The target was UPF0125 protein DZC52_14130, from Pseudomonadota.

Target sequence: MAAERIAIEVAAALPGRQVVVPLEVPRGTTLAQAVVLADLPAKLPGLEVDENRLGVFGTRRRPDEAVAEGDRVEVYRPLTADPKEVRRQLAELARARKGKG

Starting minibinder sequence: PSEKEKRLIEIFKESGKSREKLLKVLKAAIEVFSKKEDFVLLFAANELYEFAVEADEDENEEIIEAIVEKLSVMTEEELEQLLEVVEKAQ

Computed backbone of the complex, before any changes:
Amino acid sequence: MAAERIAIEVAAALPGRQVVVPLEVPRGTTLAQAVVLADLPAKLPGLEVDENRLGVFGTRRRPDEAVAEGDRVEVYRPLTADPKEVRRQLAELARARKGKG
Amino acid sequence: PSEKEKRLIEIFKESGKSREKLLKVLKAAIEVFSKKEDFVLLFAANELYEFAVEADEDENEEIIEAIVEKLSVMTEEELEQLLEVVEKAQ
């Protein structure tokens, strides 16, 4: 018997652009493996993938967890857009606008 | 800003007084954007959720300002759907 294959999607986005890549993968495929199979650099040039920022339907998940039938694996923004760094930049701009450090 | 946008801004500002309320409202937004398959907005909402998880009380105003900026680029249909979910989550 051929190995059971399941249908999933991999979604990624950059400002102003997004892609959804449908895949059929063997049961047992992990989130990280699915992202590799989607070949995102070819579809969204400039995208950087951090395997620690993957999720399914808005919920963060571990890269070594297996996907399930119907899952949409989501590649969240890379580490260079770290929430802590963005907050720091916004706080700096807010202080400059108020004219006080 | 539209009436729906103003109402959402009010809800987020009130929710920003409590981390628990802010996280609840952002989680509702994530569900809406996930269902709509609007991944730019979904990932922005996810980013804001992560900010809120680690925010100090003093940083809530900056988070609210970021949310308001994202609301200003949403369509009327998106605003209506978000408002419906967010009001139920309160």

All structures and substitution effects were computed, and none was measured experimentally.

The first step, E37A, left predicted binding about the same, and the starting design remained the parent. Binder E37, in a loop, had formed a salt bridge with target R72 and a backbone hydrogen bond to target Q18. Alanine cannot supply that charge, but the variant could not be placed reliably, so the reason for the neutral result was unclear.

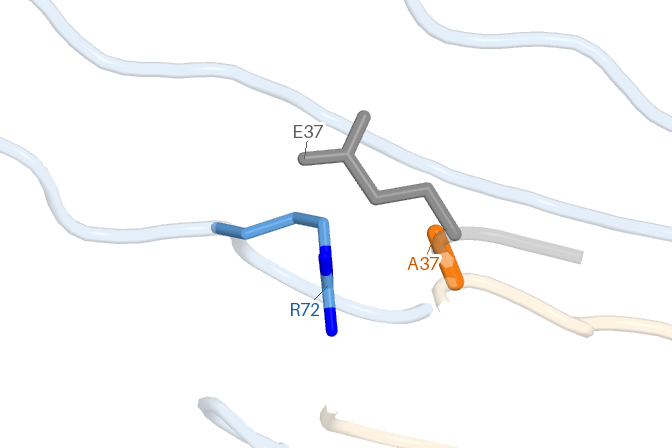
E37A beside target R72, with the old side chain in gray, the new one in orange and target residues in blue. Only one of the repeated predictions is pictured each time, with dashes for its possible hydrogen bonds; the description keeps to bonds found in a majority of the models.

F39I+E47M, both in helix 3, was predicted to improve binding and became the parent. Binder I39 still touched target Q18 and R72, but lacked the phenylalanine's packing on target A11 and V20 and its backbone bond to Q18. Binder position 47 exchanged a salt bridge with target R77 for packing against V86, Q89 and L90 on the target helix, a largely nonpolar patch that plausibly suited methionine. Binder K36 and K70 gained hydrogen bonds to target R72 and L90, respectively, while R72 lost a hydrogen bond from binder S34 and its salt bridge with binder E37. Neither substitution could be credited alone.

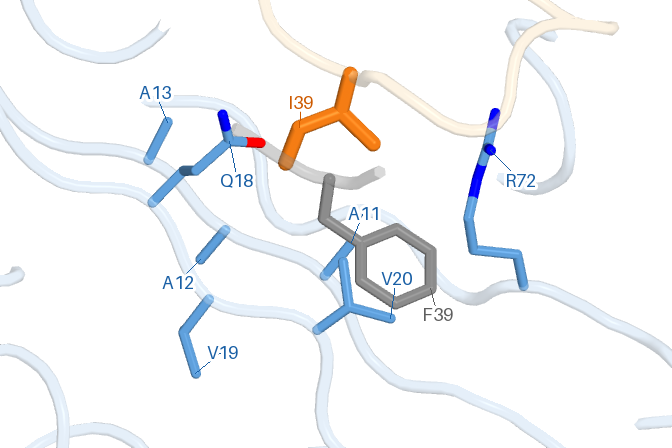
F39I with target A11, Q18, V20 and R72.

With D38P+A66V, the design scored far below the parent. Binder loop residue D38 had paired with target R97, and binder A66 in helix 4 had only grazed target R87 and L90. No dependable binding geometry emerged. Proline removes the charge and restricts the backbone, while valine adds bulk, and either might have been responsible.

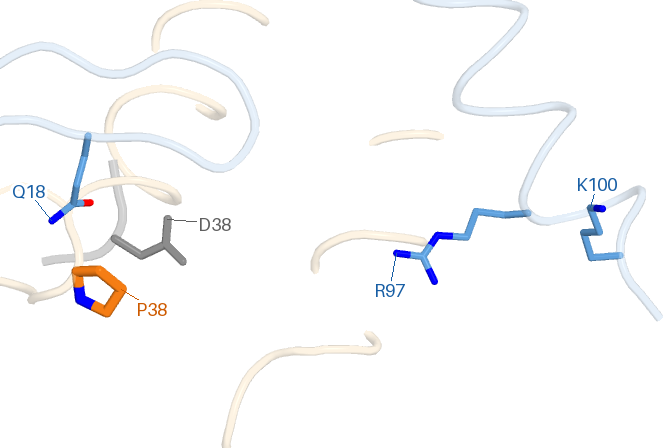
D38P with target Q18, R97 and K100.

I39Q+K70R was much less likely to bind, by the model. Binder I39 had rested on target Q18 and R72, while binder K70 in helix 4 had lain against target L90 and A94, hydrogen-bonding to the L90 backbone. The variant's placement was too uncertain to show whether the polar glutamine or the larger arginine disturbed these contacts.

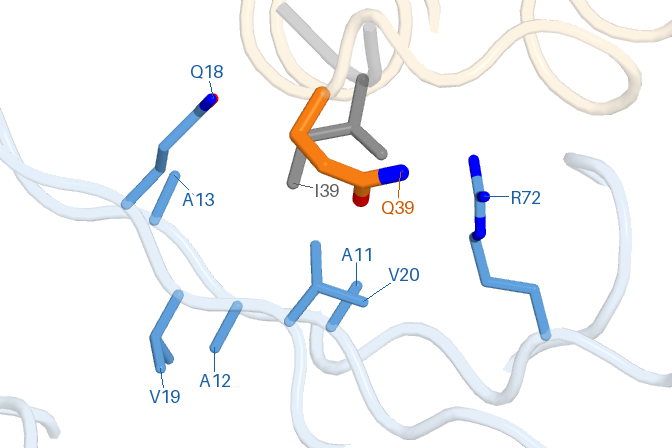
I39Q with target A12, A13, Q18 and R72.

V40Q+L48E, in helix 3, scored about level with the parent and was not kept. Binder position 40 traded packing on target L93 and R97 for hydrogen bonds to the backbone of target L14 and R17. Binder position 48 left target L90 for a salt bridge with target R87, and binder M47 lost target Q89 and L90. The polar gains may simply have offset the lost packing.

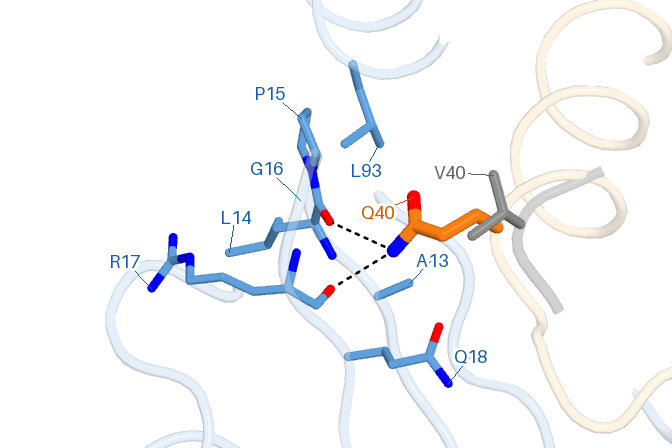
V40Q with target L14, R17 and L93.

The single substitution K35R improved the modelled interface and was carried forward. Binder K35, in the loop before helix 3, had made no consistent contact, whereas R35 lay against target F57. Binder F43 also gained contact with target A11. Because the charge was unchanged, the benefit may have come from arginine's flat guanidinium group, which packs well on aromatic rings.

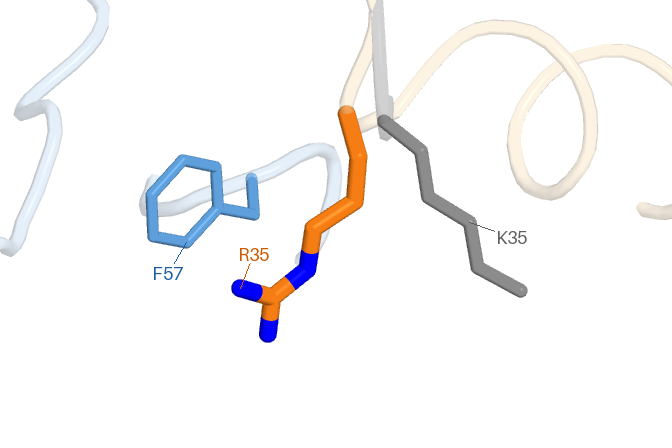
K35R beside target F57.

L42M+F43Y, in helix 3, was predicted to bind far worse. Binder L42 had covered target G58, and binder F43 had sat among target A11, A12, A13, E74 and Y76. The variant had no trustworthy bound arrangement, so its contacts could not show whether the longer methionine, the added hydroxyl or their combination was at fault.

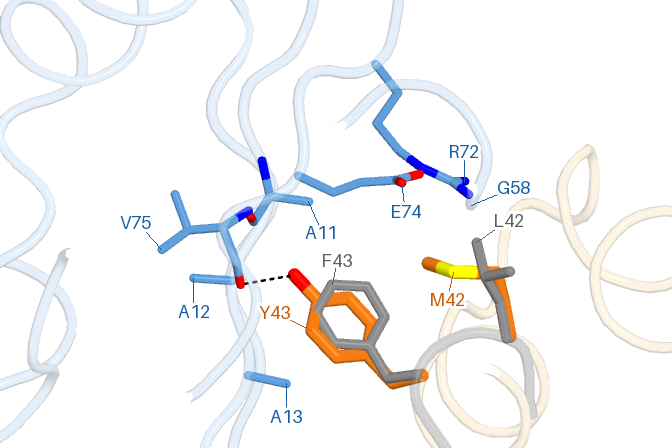
L42M+F43Y with target A11, A12, A13, G58 and E74.

I30K+F43L scored below the parent. In helix 2, binder K30 hydrogen-bonded to the backbone of target G58, where isoleucine had packed. Binder L43 kept target A13 and Y76 and reached L93, but lost A11, A12 and E74, and binder M47 lost target V86. Leucine probably filled the site less fully than an aromatic ring, although its effect was not isolated.

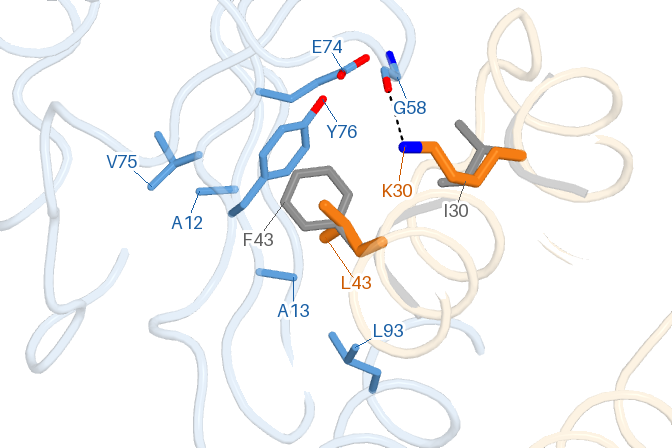
I30K+F43L with target A13, G58, E74, Y76 and L93.

V40N+K70F was predicted to bind better and became the parent. Binder N40 kept valine's contact with target L93, gave up target R97 and hydrogen-bonded to the backbone of target G16. Binder F70 lost lysine's hydrogen bond and its contact with target A94, but stayed on target L90. Nearby, binder I39 gained target A12 and A13, and binder E37 a backbone bond to target Q18. A short amide facing loop backbone and a nonpolar ring facing leucine were both plausible contributors.

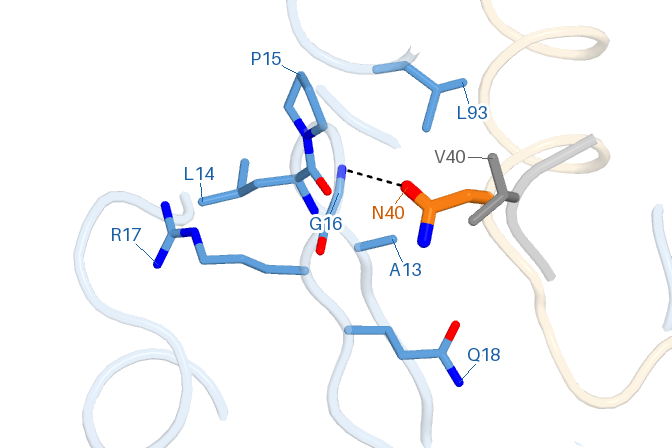
V40N with target G16, Q18 and L93.

F43Y+F51M scored above the parent, and both substitutions were retained. Binder Y43 preserved the ring's packing on target A12, A13, E74, V75 and Y76 and added hydrogen bonds to the backbone of target A11 and V75. Further along helix 3, binder M51 touched target A81, P83 and V86, as phenylalanine had, while binder E50, E54 and E65 gained packing on target L79, A81 and R87, respectively. The hydroxyl appeared well matched to the target strands, but F43Y had fared very poorly alongside L42M, so the accompanying substitution or the changed parent presumably mattered.

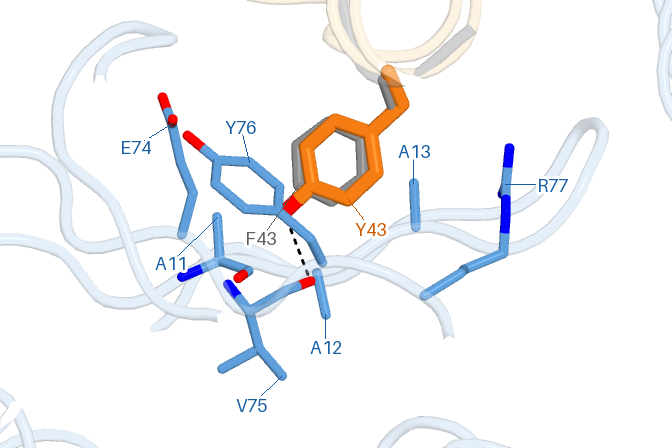
F43Y with target A11, A13, E74, V75 and Y76.

After R35Y+F70R, the modelled interface deteriorated sharply. Binder Y35 still lay on target F57, but binder R70 replaced packing on target L90 with a positive charge near target R97, suggesting repulsion. Binder Y43 also lost its hydrogen bond to target A11, and that of binder N40 moved from target G16 to L14. A cost from R35Y could not be excluded.

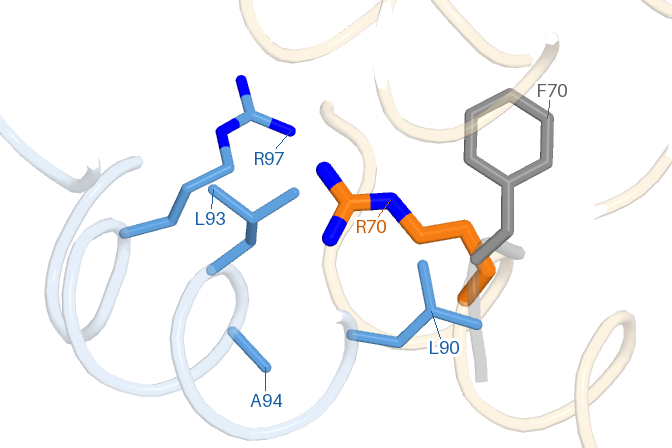
F70R with target L90, L93, A94 and R97.

E65Q+F70W, both in helix 4, was predicted to impair binding greatly. Binder E65 had formed a salt bridge with target R87, which the neutral glutamine hardly reached. Binder W70 remained on target L90, while binder I39 lost target R72. The missing charge pair was a likely cost, and tryptophan's bulk may have been another.

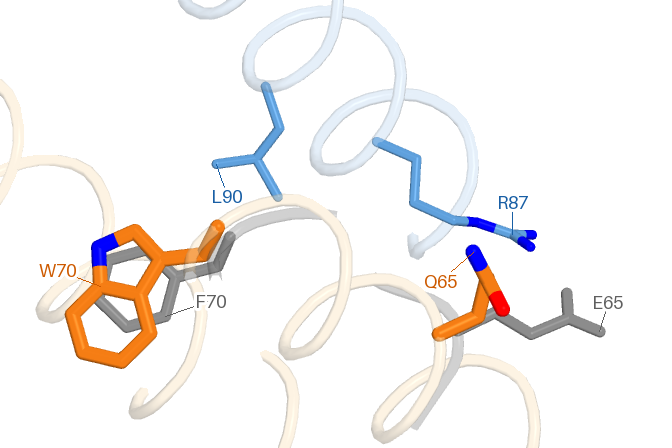
E65Q+F70W with target R87 and L90.

N40L+F70W scored far below the parent. Binder L40 touched target G16, Q18 and L93, but its side chain could not make asparagine's hydrogen bond to G16. Binder W70 again reached only target L90. Binder I39 lost target A12 and A13, and binder M51 lost target A81, suggesting a poorer fit beyond the substituted sites.

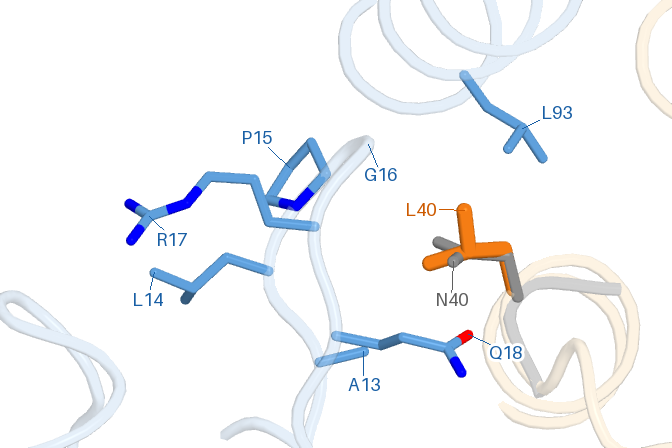
N40L with target G16, Q18 and L93.

N46L+F70W made the design less likely to bind, by the model. Binder N46 in helix 3 had only brushed target Y76, whereas leucine packed against both Y76 and target G58. Binder W70 stayed on target L90. These contacts did not explain the decline. Tryptophan had now accompanied a loss with three different partners, which implicated it without isolating it.

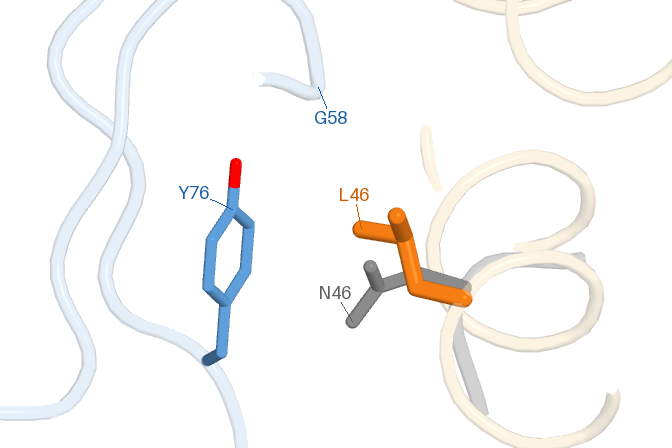
N46L with target G58 and Y76.

N40P+E69D was predicted to bind worse. Binder P40 touched target A13, G16 and Q18, but lost both the hydrogen bond to G16 and the contact with target L93. In helix 4, binder D69 kept target L90 and added a salt bridge with target R87, while binder E65 lost its packing on R87. The new charge pair may not have made up for proline's inability to donate a hydrogen bond.

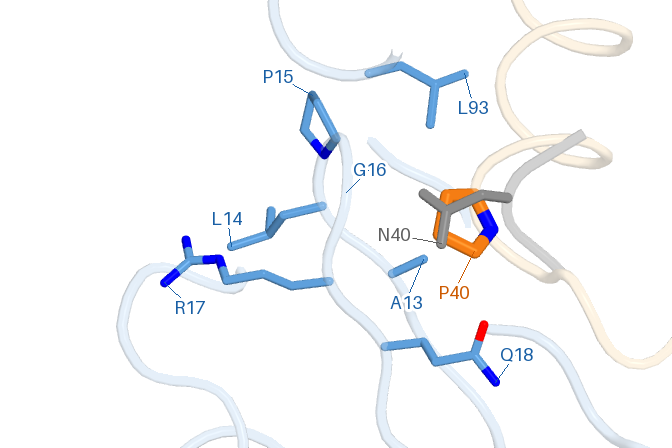
N40P with target A13, G16, Q18 and L93.

With N40Y+Y43L, the modelled interface deteriorated greatly. Binder Y40 hydrogen-bonded to the backbone of target L14 and R17 instead of G16. Binder L43 retained only target A13 and Y76, losing tyrosine's hydrogen bonds and much of its packing, and binder M47 lost target L90. As with F43L, the result was consistent with a need for an aromatic ring at binder position 43, though N40Y may have contributed.

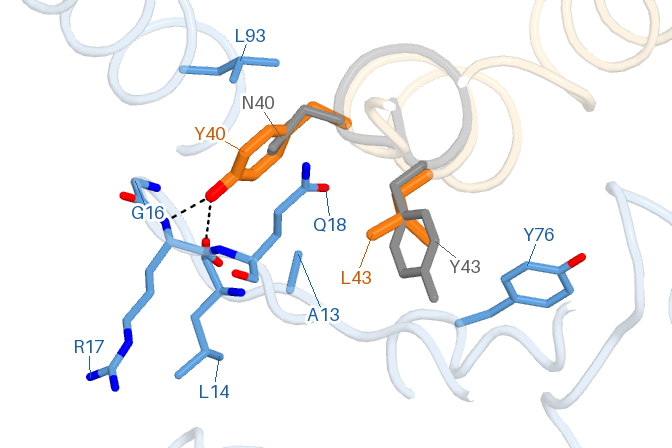
N40Y+Y43L with target A13, L14, R17, Y76 and L93.

L42M alone was predicted to impair binding. Methionine covered target G58 as leucine had, but packing was lost elsewhere, between binder I39 and target A12 and between binder E65 and A66 and target R87. Branched leucine may have seated the binder better than flexible methionine. This also suggested that L42M had contributed to the earlier decline with L42M+F43Y.

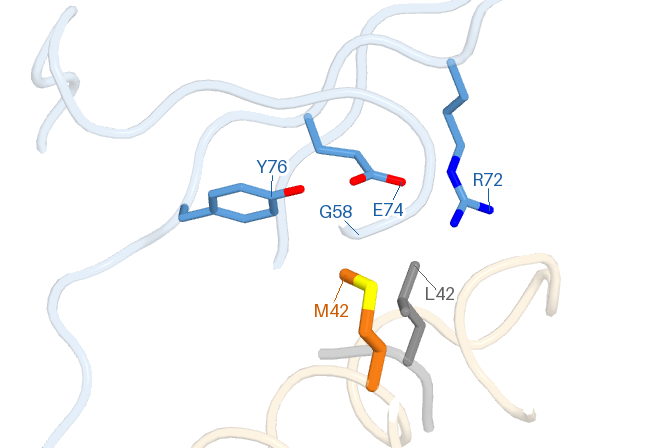
L42M with target G58, R72, E74 and Y76.

I30K+D38E scored below the parent. Binder K30 scarcely reached target G58, on which isoleucine had rested. Binder E38 preserved the salt bridge with target R97, but binder N40 lost its hydrogen bond to target G16. Reduced packing at G58 would fit both steps containing I30K, although the longer glutamate might also have shifted the loop.

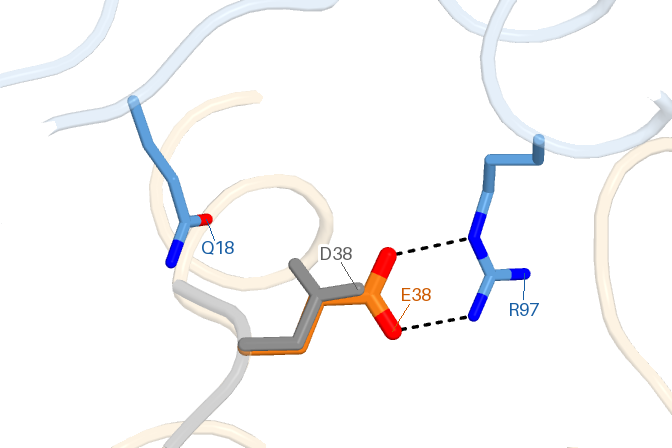
D38E with target Q18 and R97.

The best design carried K35R+F39I+V40N+F43Y+E47M+F51M+K70F. It was predicted to bind far better than the starting design, and its interface was modelled with confidence.

Final sequence: PSEKEKRLIEIFKESGKSREKLLKVLKAAIEVFSRKEDINLLYAANMLYEMAVEADEDENEEIIEAIVEFLSVMTEEELEQLLEVVEKAQ

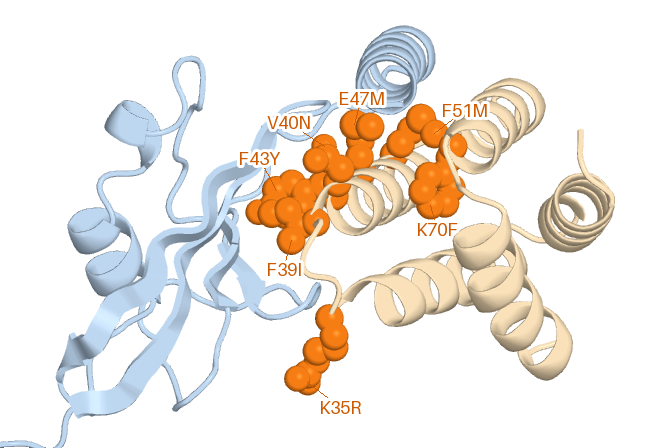
The final complex, with the target in pale blue, the binder in pale orange and side chains that differ from the start as orange spheres.

Overall, the predictions favored a binder that laid helix 3 and its preceding loop across the target's strands and loops, with helices 3 and 4 meeting the target helix. On the strand side, they favored tyrosine at binder position 43, for ring packing and hydrogen bonds to the backbone of target A11 and V75, together with a nonpolar binder I39 on target A12, A13, Q18 and R72 and a short amide, binder N40, at target G16. Binder R35 suited target F57, and the branched binder I30 and L42 covered target G58. Along the target helix, the preferred pattern was nonpolar binder M47, M51 and F70 over target P83, V86 and L90, flanked by acidic partners: binder E65 for target R87, and binder D38 and E78 for target R97. Binder E50 likewise paired with target R53 and R60.

The predictions disfavored binders with lysine at 30, proline or glutamate at 38, glutamine at 39, leucine, proline or tyrosine at 40, methionine at 42, leucine at 43, glutamine at 65, or arginine or tryptophan at 70. Only the preferences at binder positions 35 and 42 rested on single substitutions, and the others were inferred from pairs or from contacts. Added polar contacts were not enough in themselves, and tended to be favored where the surrounding nonpolar packing was preserved.